# Tuning a helical minibinder against an RNA 2',3'-cyclic phosphodiesterase

The surface this binder covers on the RNA 2',3'-cyclic phosphodiesterase from Psychrilyobacter is built from strands, loops and short stretches of helix, and it mixes basic side chains with hydrophobic ones. The binder, 63 residues long, lays its first helix across this surface, with its second helix adding contacts alongside. All structures and effects on binding here are computed judgments of the interface, not measurements.

Target sequence: MESENKKDLYFIGILPPENLLAEIKKFKKACMKKFNSKRALRLPAHITLVSPFHSEEEKIISLKSALKETLKKDIAVVLNGFSYFGKRVIYIAVEENKELLRLKKNVDDEISKEHKIKSKEADFIPHITIASKDLTEENFTLAWEYFKDIEYKKKFKAEKIIIFKLKDSGWEKFISL

Starting binder sequence: MPTVEDIEDALFDLYIEFMAARARARRNGSPADVEKLLEELYAEFRKQAADFLEEYRELKRRQ

Computed backbone of the complex, before any changes:
Amino acid sequence: MESENKKDLYFIGILPPENLLAEIKKFKKACMKKFNSKRALRLPAHITLVSPFHSEEEKIISLKSALKETLKKDIAVVLNGFSYFGKRVIYIAVEENKELLRLKKNVDDEISKEHKIKSKEADFIPHITIASKDLTEENFTLAWEYFKDIEYKKKFKAEKIIIFKLKDSGWEKFISL
Amino acid sequence: MPTVEDIEDALFDLYIEFMAARARARRNGSPADVEKLLEELYAEFRKQAADFLEEYRELKRRQ
């Protein structure tokens, strides 16, 4: 049973379109070059719907249809400026969006059927992280002064949910829905 | 197999989720309700993080 119960790491998110991915990558590179924080570059820009969790691959594949149904129509997402959590995370802010909150809740509900993820009322602040784990408190102060007044307002349609799987090479897209 | 750094990243992602939930609770709640909600949010974070912490300890034992 040991090999049958092998679990890998997955997370679920939404990606902006390619043109915004390129723009946001420039912000992440600025964090690397100016503030010595490069860890966010390991992934393309994304809004996390479900943080990393363990699962068997077969269970992830079995969720495809149900997860596809959680995003039956496109959601207009607005990115607007920069914000932070604590003194460790700088992110691109997402404007309040009831449809995105509903999507998060519905995705959580589907995942919770097979996994230990509590799904209640979503206390969800959608965001796109550009600097995090390897951002020191000192460099956070400098980075926040750099980003706080930069105007960045963009709109895109969220059309797909992406499931990422952790491989030896890092996180890779596993399923696009 | 996840590396030690992969597990540390996952733990930090859970911590970000906790920070986001805490920020929303503080923005929307009364002081008394917020205190109780923060206790619940922290308990949930600890619960989710426990699986990753156990995995972290197992990976360290192999080294």
């Amino acid at each position: 049973m040991e090999s049958e119960n092998k679990k890998d790491l997955y997370f679920i998110g939404i990606l902006p379109p390619e043109n915004l991915l390129a723009e946001i990558k420039k912000f992440k590179k600025a964090c690397m070059k100016k503030f010595n924080s490069k860890r966010a570059l390991r992934l393309p820009a994304h809004i996390t719907l479900v943080s990393p969790f363990h699962s068997e691959e077969e269970k992830i594949i079995s969720l495809k249809s149900a997860l596809k149904e959680t995003l039956k129509k496109d959601i207009a997402v607005v990115l607007n400026g920069f914000s932070y959590f604590g003194k460790r995370v700088i992110y691109i802010a997402v404007e309040e969006n009831k449809e995105l909150l509903r999507l998060k809740k519905n995705v959580d509900d589907e995942i919770s059927k097979e996994h230990k993820i509590k799904s209640k009322e979503a206390d969800f602040i959608p965001h796109i992280t550009i600097a995090s784990k390897d951002l020191t408190e000192e460099n956070f102060t400098l980075a926040w002064e750099y980003f706080k007044d930069i105007e960045y307002k963009k709109k895109f349609k969220a059309e797909k949910i992406i499931i990422f799987k952790l491989k030896d090479s890092g996180w890779e897209k596993f399923i696009s829905l | 197999m996840p590396t030690v750094e992969d597990i540390e990243d996952a733990l930090f992602d859970l911590y970000i989720e906790f920070m986001a939930a805490r920020a929303r609770a503080r923005r929307n709640g009364s002081p008394a309700d917020v205190e109780k909600l923060l206790e619940e949010l922290y308990a949930e974070f600890r619960k989710q993080a426990a699986d990753f912490l156990e995995e972290y300890r197992e990976l360290k034992r192999r080294q």

Each design is made from the best design so far and compared with it. Substitutions always refer to the binder, and target residues are marked as such.

## A23→F

What follows from putting phenylalanine in place of this helix 1 alanine?

Prediction: Binding is greatly reduced. Like alanine, the ring only grazes target I125, so its bulk adds no useful packing. Farther away, binder D9 loses its salt bridge to target K133 while binder D6 gains one to target R42. These shifts do not readily explain so large a loss.

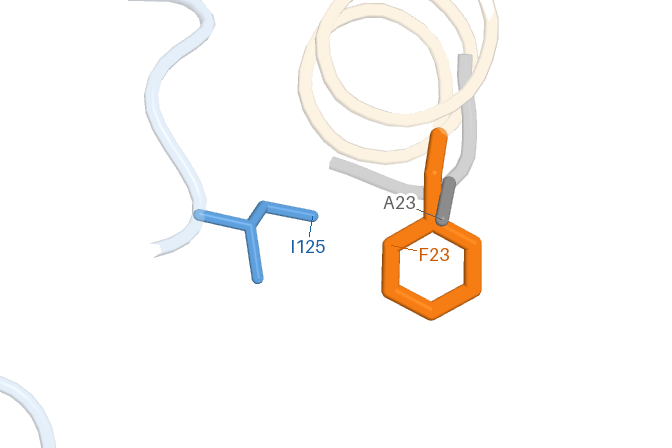
A23→F beside target I125, with the old side chain in gray, the new one in orange and target residues in blue. Only one of the repeated predictions is pictured each time, with dashes for its possible hydrogen bonds; a bond that most other predictions lack is treated as absent in the text.

## P2→L, D9→N, M19→Q and R24→E

How does the binder fare with one substitution near its N-terminus and three in helix 1?

Prediction: It underperforms badly in silico, with no reliable bound position. Originally, P2 rests on target L9 and L166, and M19 on target F85. D9 pairs with target R39, R42 and K133, and R24 with target E96. Neutralizing one charge and reversing another could undo those pairings, but no single substitution can be blamed.

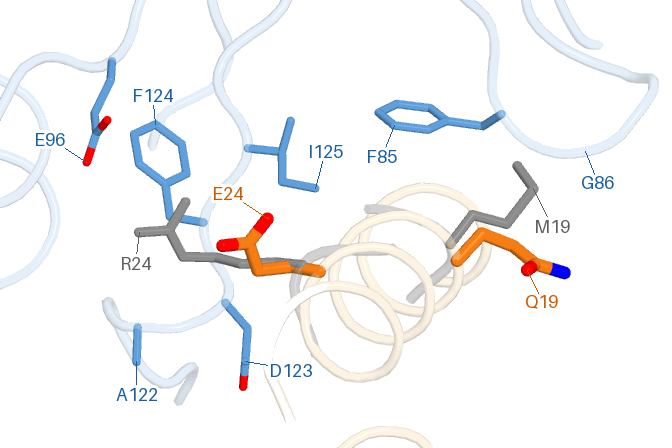
R24→E and M19→Q with target F85, E96, D123 and I125.

## E17→Q

Does it matter if this helix 1 glutamate becomes an amide?

Prediction: The substitution is predicted to be damaging. Glutamate hydrogen-bonds to target S51, whereas glutamine only brushes target T48, S51 and H127. The two are similar in shape, which suggests that the charge or hydrogen-bonding pattern of the carboxylate suits this polar spot.

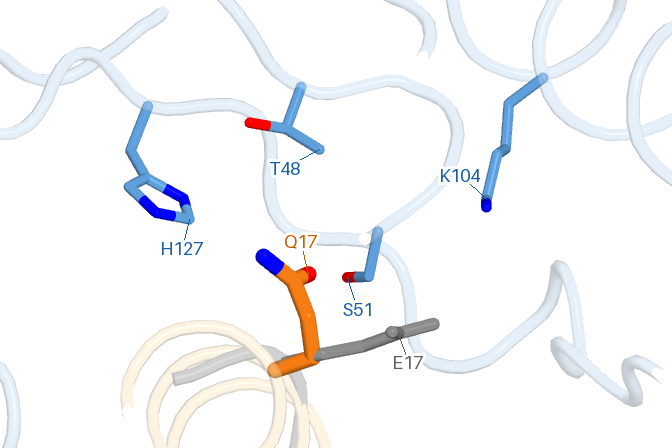
E17→Q with target T48, S51 and H127.

## E5→Q, D9→Y, F52→Y and E55→I

What happens when both helices change together?

Prediction: Binding falls sharply, and the binder cannot be placed with confidence. In the starting design, E5 and D9 pair with target R39, F52 sits against target L9, P52 and H54, and E55 hydrogen-bonds to that histidine. Losing acids beside basic target residues is a plausible cause, though untested alone.

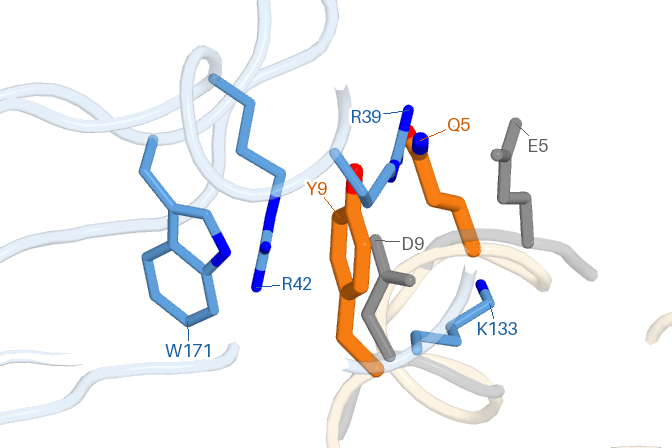
D9→Y and E5→Q, laid onto the earlier design's pose, with target R39, R42 and K133.

## D13→M

What is the effect of trading this helix 1 aspartate for methionine?

Prediction: Binding is improved, and this becomes the best design so far. Aspartate packs only against target P52, while methionine also reaches target F11 and L43. A flexible, nonpolar chain probably suits this hydrophobic pocket better than a charge that prefers water. Binder L14 and I16 gain contacts with target S51 and H127, respectively. Binder E17 loses its hydrogen bond to target S51, so that bond appears dispensable.

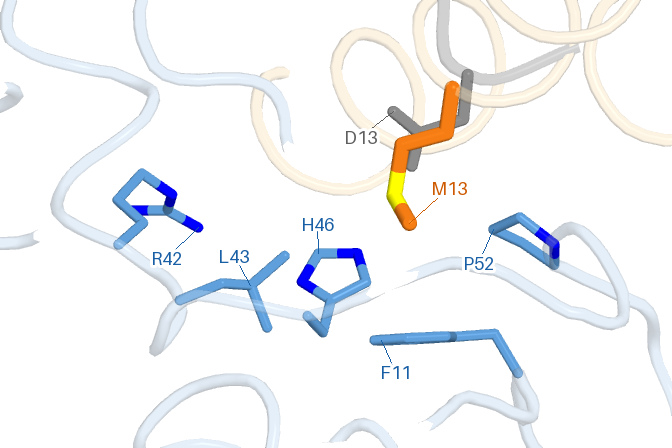
D13→M with target F11, L43 and P52.

## M13→W

How does tryptophan compare at the same position?

Prediction: It underperforms methionine in silico. The indole keeps target F11, L43 and P52, adds target T48 and S51, and hydrogen-bonds to the threonine. However, binder A10, L14 and I16 lose their packing on target P52, S51 and H127, respectively. The rigid ring may gain its own contacts by lifting its neighbours away.

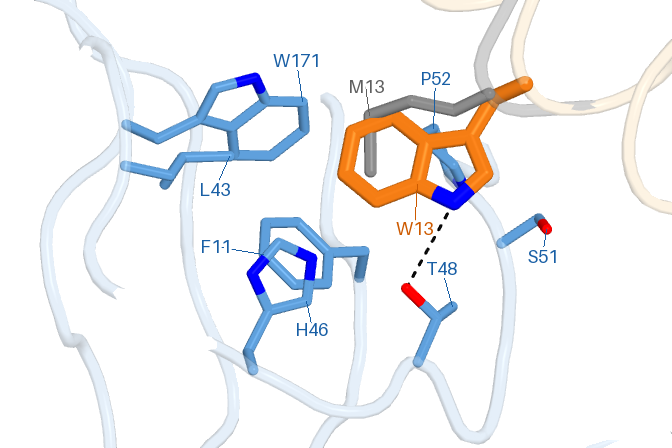
M13→W with target F11, L43, T48, S51 and P52.

## E5→D, A20→V, A21→F and L37→I

What comes of shortening an acid, enlarging two alanines and swapping a helix 2 leucine for its isomer?

Prediction: The set is predicted to be highly damaging. D5 forms a salt bridge with target R39, V20 keeps alanine's contacts with target F85 and I125, and F21 extends from target D123 to K120. I37 loses a faint touch on target K120. Meanwhile binder M13 leaves target L43 and binder I16 leaves target H127, so the added bulk may unseat the helix.

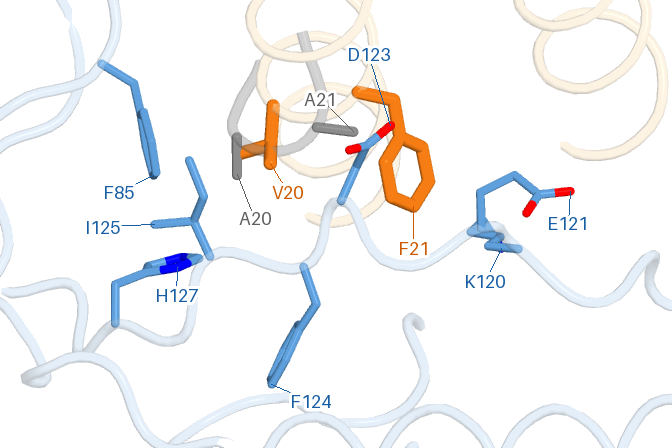
A20→V and A21→F with target F85, K120, D123 and I125.

## I16→W

What does tryptophan do in the middle of helix 1?

Prediction: Binding is severely reduced. Isoleucine lies against target F85, V89 and H127. Tryptophan retains these, reaches target Y91 and hydrogen-bonds to the histidine, but binder M13 loses target L43 and binder F12 loses target R88. The site seems to favor a compact side chain that lets the surrounding helix settle.

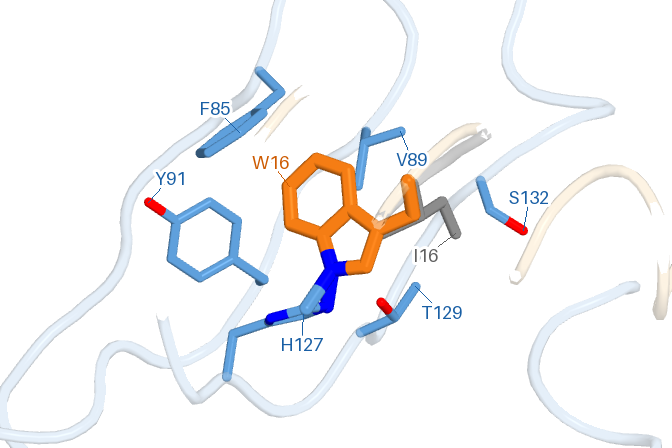
I16→W with target F85, V89, Y91 and H127.

## E55→Y

How does an aromatic ring fare in place of this helix 2 glutamate?

Prediction: The design underperforms in silico. The glutamate's hydrogen bond to target H54 gives way to tyrosine packing on target D8 and L9, and binder F52 also loses that histidine. The new packing apparently fails to make up for releasing it.

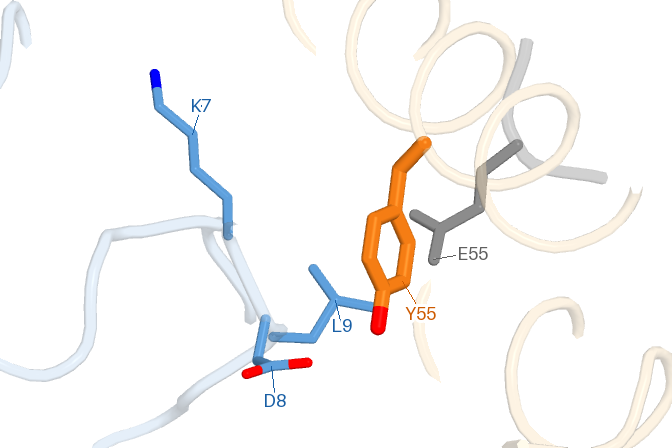
E55→Y with target K7, D8 and L9, the old binder laid onto the new pose.

## E44→A

What if another helix 2 glutamate is trimmed to alanine?

Prediction: Binding is essentially unchanged, and the substitution is not kept. Glutamate packs against target K118, while alanine makes no lasting contact, so that packing seems to contribute little. Binder E8 also switches its salt bridge from target K133 to R39.

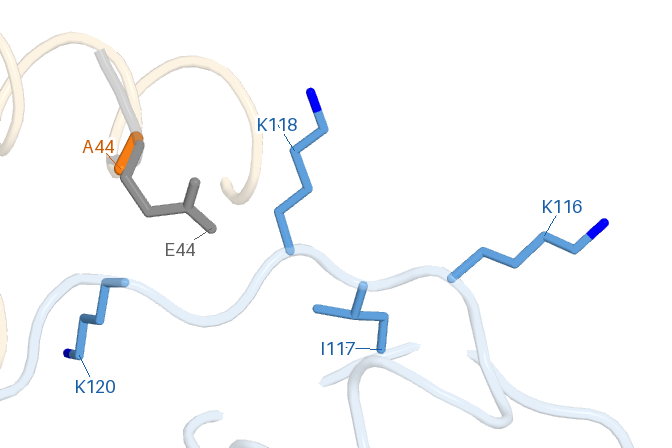
E44→A with target K116, K118 and K120.

## L14→I, A23→V, R24→K and E44→D

What is the combined effect of these fairly conservative substitutions?

Prediction: The combination is predicted to be advantageous and is carried forward as the best design so far. V23 packs on target I125, which alanine only grazes, and D44 adds a salt bridge to target K118. K24 stays against target A122, D123 and I125, with its hydrogen bond moving from the backbone of target A122 to that of F124. I14 touches target S51 more lightly than leucine does. Modest extra packing and charge pairing may both help, but their shares cannot be separated.

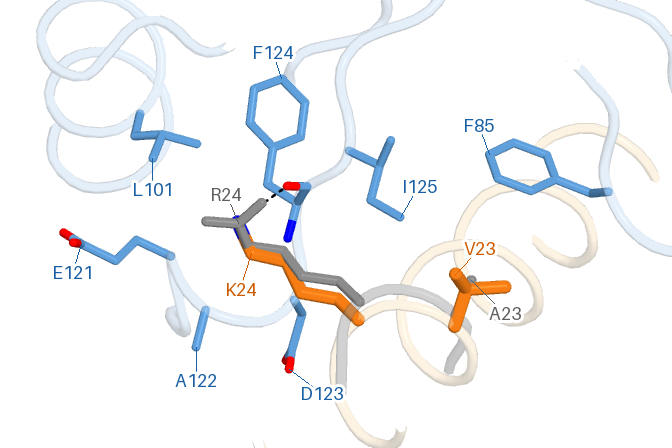
R24→K and A23→V with target A122, D123, F124 and I125.

## M1→G

Does the side chain of the binder's first residue matter?

Prediction: Binding is reduced without it. The backbone hydrogen bond to target D168 survives, but binder P2 loses target L166, and binder E5 and E8 lose their hydrogen bond and salt bridge, respectively, to target R39. Although salt bridges to target K133 return, flexible glycine may loosen this end of the binder.

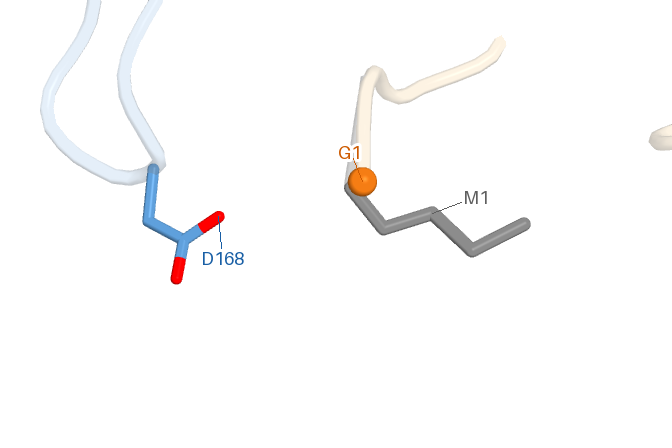
M1→G with target D168.

## E5→L, E8→L, I16→F and F52→Y

How do two leucines and two new aromatic side chains affect the interface?

Prediction: The design falls far behind in silico and has no dependable binding pose. Leucines cannot make the salt bridge that E8 forms with target R39, and phenylalanine may crowd the site at target F85, V89 and H127, as tryptophan seems to. Y52 brings a hydroxyl to the patch around target L9, P52 and F53. Any of these could contribute.

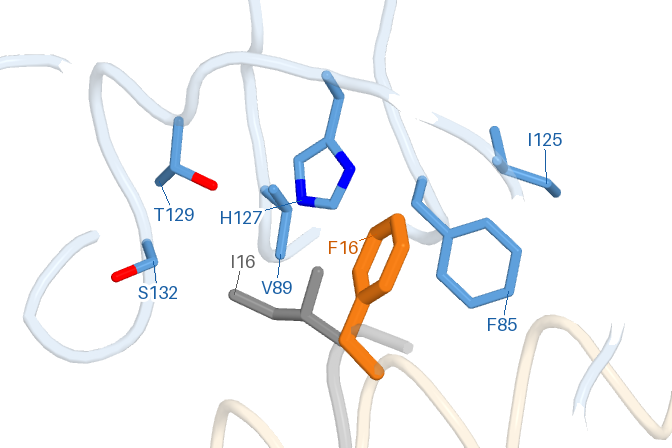
I16→F with target F85, V89 and H127.

## D6→A, D9→E, F12→L and V23→L

What results from resizing these helix 1 side chains?

Prediction: Binding is greatly reduced. A6 loses the salt bridge to target R42, and E9 abandons target R39 and R42 for a hydrogen bond to target W171. L12 keeps only target K133, losing target R88, V89 and S132, while L23 adds target F85. Binder E5 also leaves target R39, suggesting that the helix slips away from the arginines.

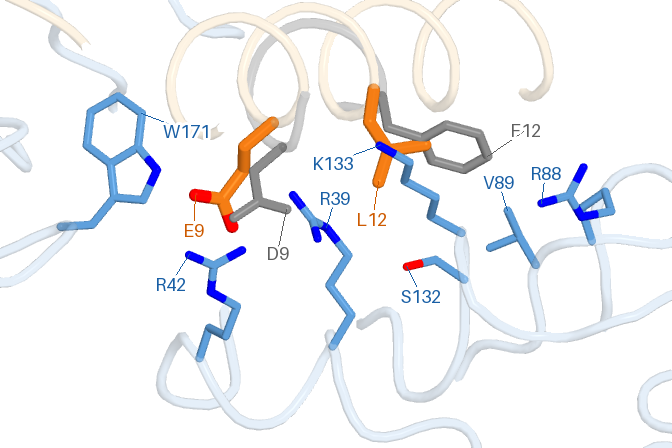
F12→L and D9→E with target R39, R42, K133 and W171.

## F12→D

What happens when this helix 1 phenylalanine becomes a small acid?

Prediction: The substitution is predicted to be tolerated, though it is not adopted. The ring packs against target R88, V89, S132 and K133. Aspartate keeps the lysine contact, forms a salt bridge with the arginine and hydrogen-bonds to the serine, while binder Y15 gains packing on the arginine. This basic, polar patch seems to accept either chemistry.

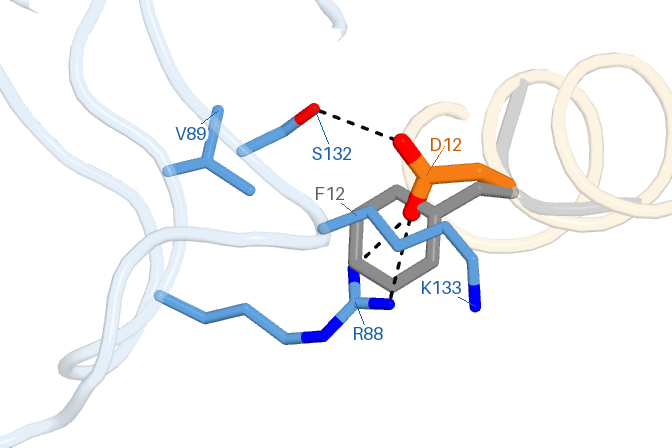
F12→D with target R88, V89, S132 and K133.

## E8→Y, D9→L, E17→Q and K24→L

How does helix 1 fare with these charges removed?

Prediction: The design is predicted to suffer a large loss. Y8 and L9 give up salt bridges to target R39, and L9 also leaves target R42 for L43, a contact that binder M13 loses. L24 still packs but cannot hydrogen-bond to the backbone of target F124. Q17 trades target T48 for S51 and S119. The lost polar pairings are likely contributors.

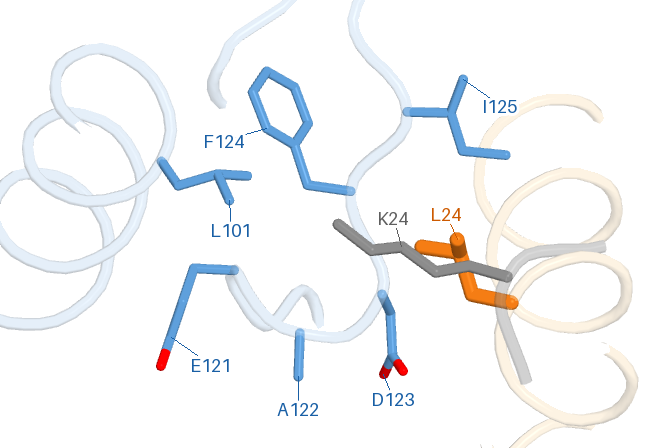
K24→L with target D123, F124 and I125.

## E17→Q, N28→T, D51→P and E55→L

What does glutamine 17 do alongside a helix 1 threonine and two helix 2 substitutions?

Prediction: Binding is reduced. Q17 loses packing on target T48, and L55 cannot hydrogen-bond to target H54. P51 packs more closely on that histidine than aspartate does, though proline can strain a helix. Position 28 has no stable contact either way. The result fits the earlier single substitutions at 17 and 55 without isolating either.

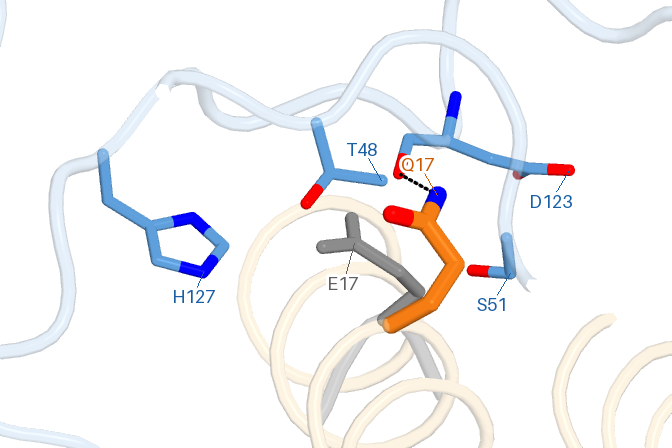
E17→Q with target T48, S51 and D123.

## K24→R

What changes when arginine returns to this helix 1 position?

Prediction: Binding stays about level, and lysine is retained. Arginine keeps the hydrogen bond to the backbone of target F124, adds one to that of target A122 and forms a salt bridge with target E96. Either long, basic side chain appears to serve, so R24→K probably does not drive the earlier gain.

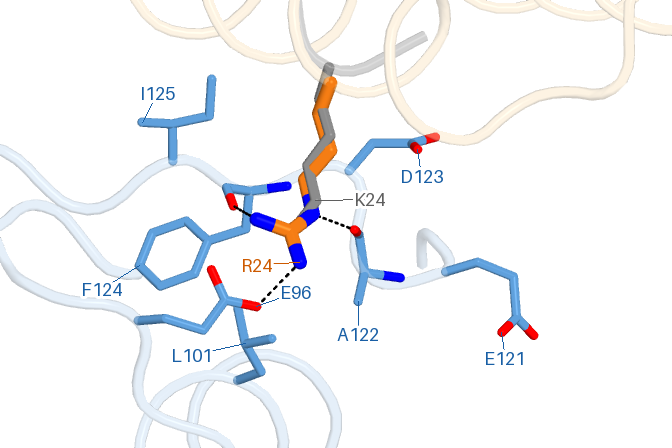
K24→R with target E96, A122 and F124.

## The final design

The best design overall carries D13→M, L14→I, A23→V, R24→K and E44→D. It far outperforms the starting binder in silico, with a confidently modelled interface.

Final binder sequence: MPTVEDIEDALFMIYIEFMAARVKARRNGSPADVEKLLEELYADFRKQAADFLEEYRELKRRQ

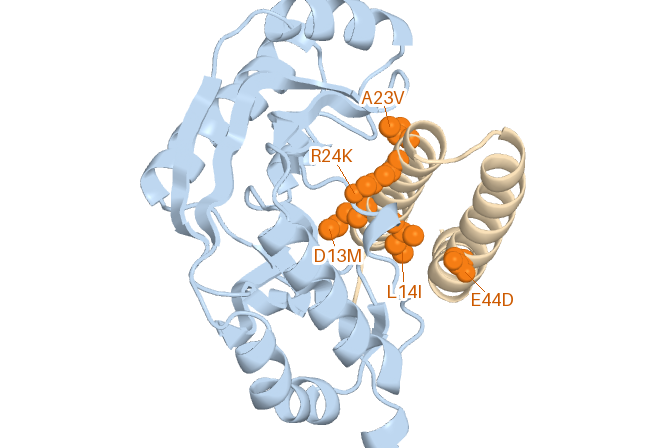
The final complex, with the target in pale blue, the binder in pale orange and side chains that differ from the start as orange spheres.

## What this target wants from a binder

The predictions favor moderately sized hydrophobic side chains along helix 1: methionine at 13 against target F11, L43 and P52, and isoleucine at 16 against target F85, V89 and H127. With less direct support, they favor alanines at 20 and 21, valine at 23 beside target I125, and phenylalanine at 52 in helix 2.

Around this core, they favor acids at binder positions 5, 6, 8 and 9, facing target R39 and R42, although these are only tested in groups. Glutamate is preferred at 17 and at 55, where it engages target H54, and methionine is preferred to glycine at 1. Position 24 takes lysine or arginine, position 12 takes phenylalanine or aspartate, and position 44 is forgiving.

The predictions argue against tryptophan at 13 or 16, phenylalanine at 23, tyrosine at 55 and stripping acids from the start of helix 1. Extra contacts at one position seem to be of little use when its neighbours lose theirs.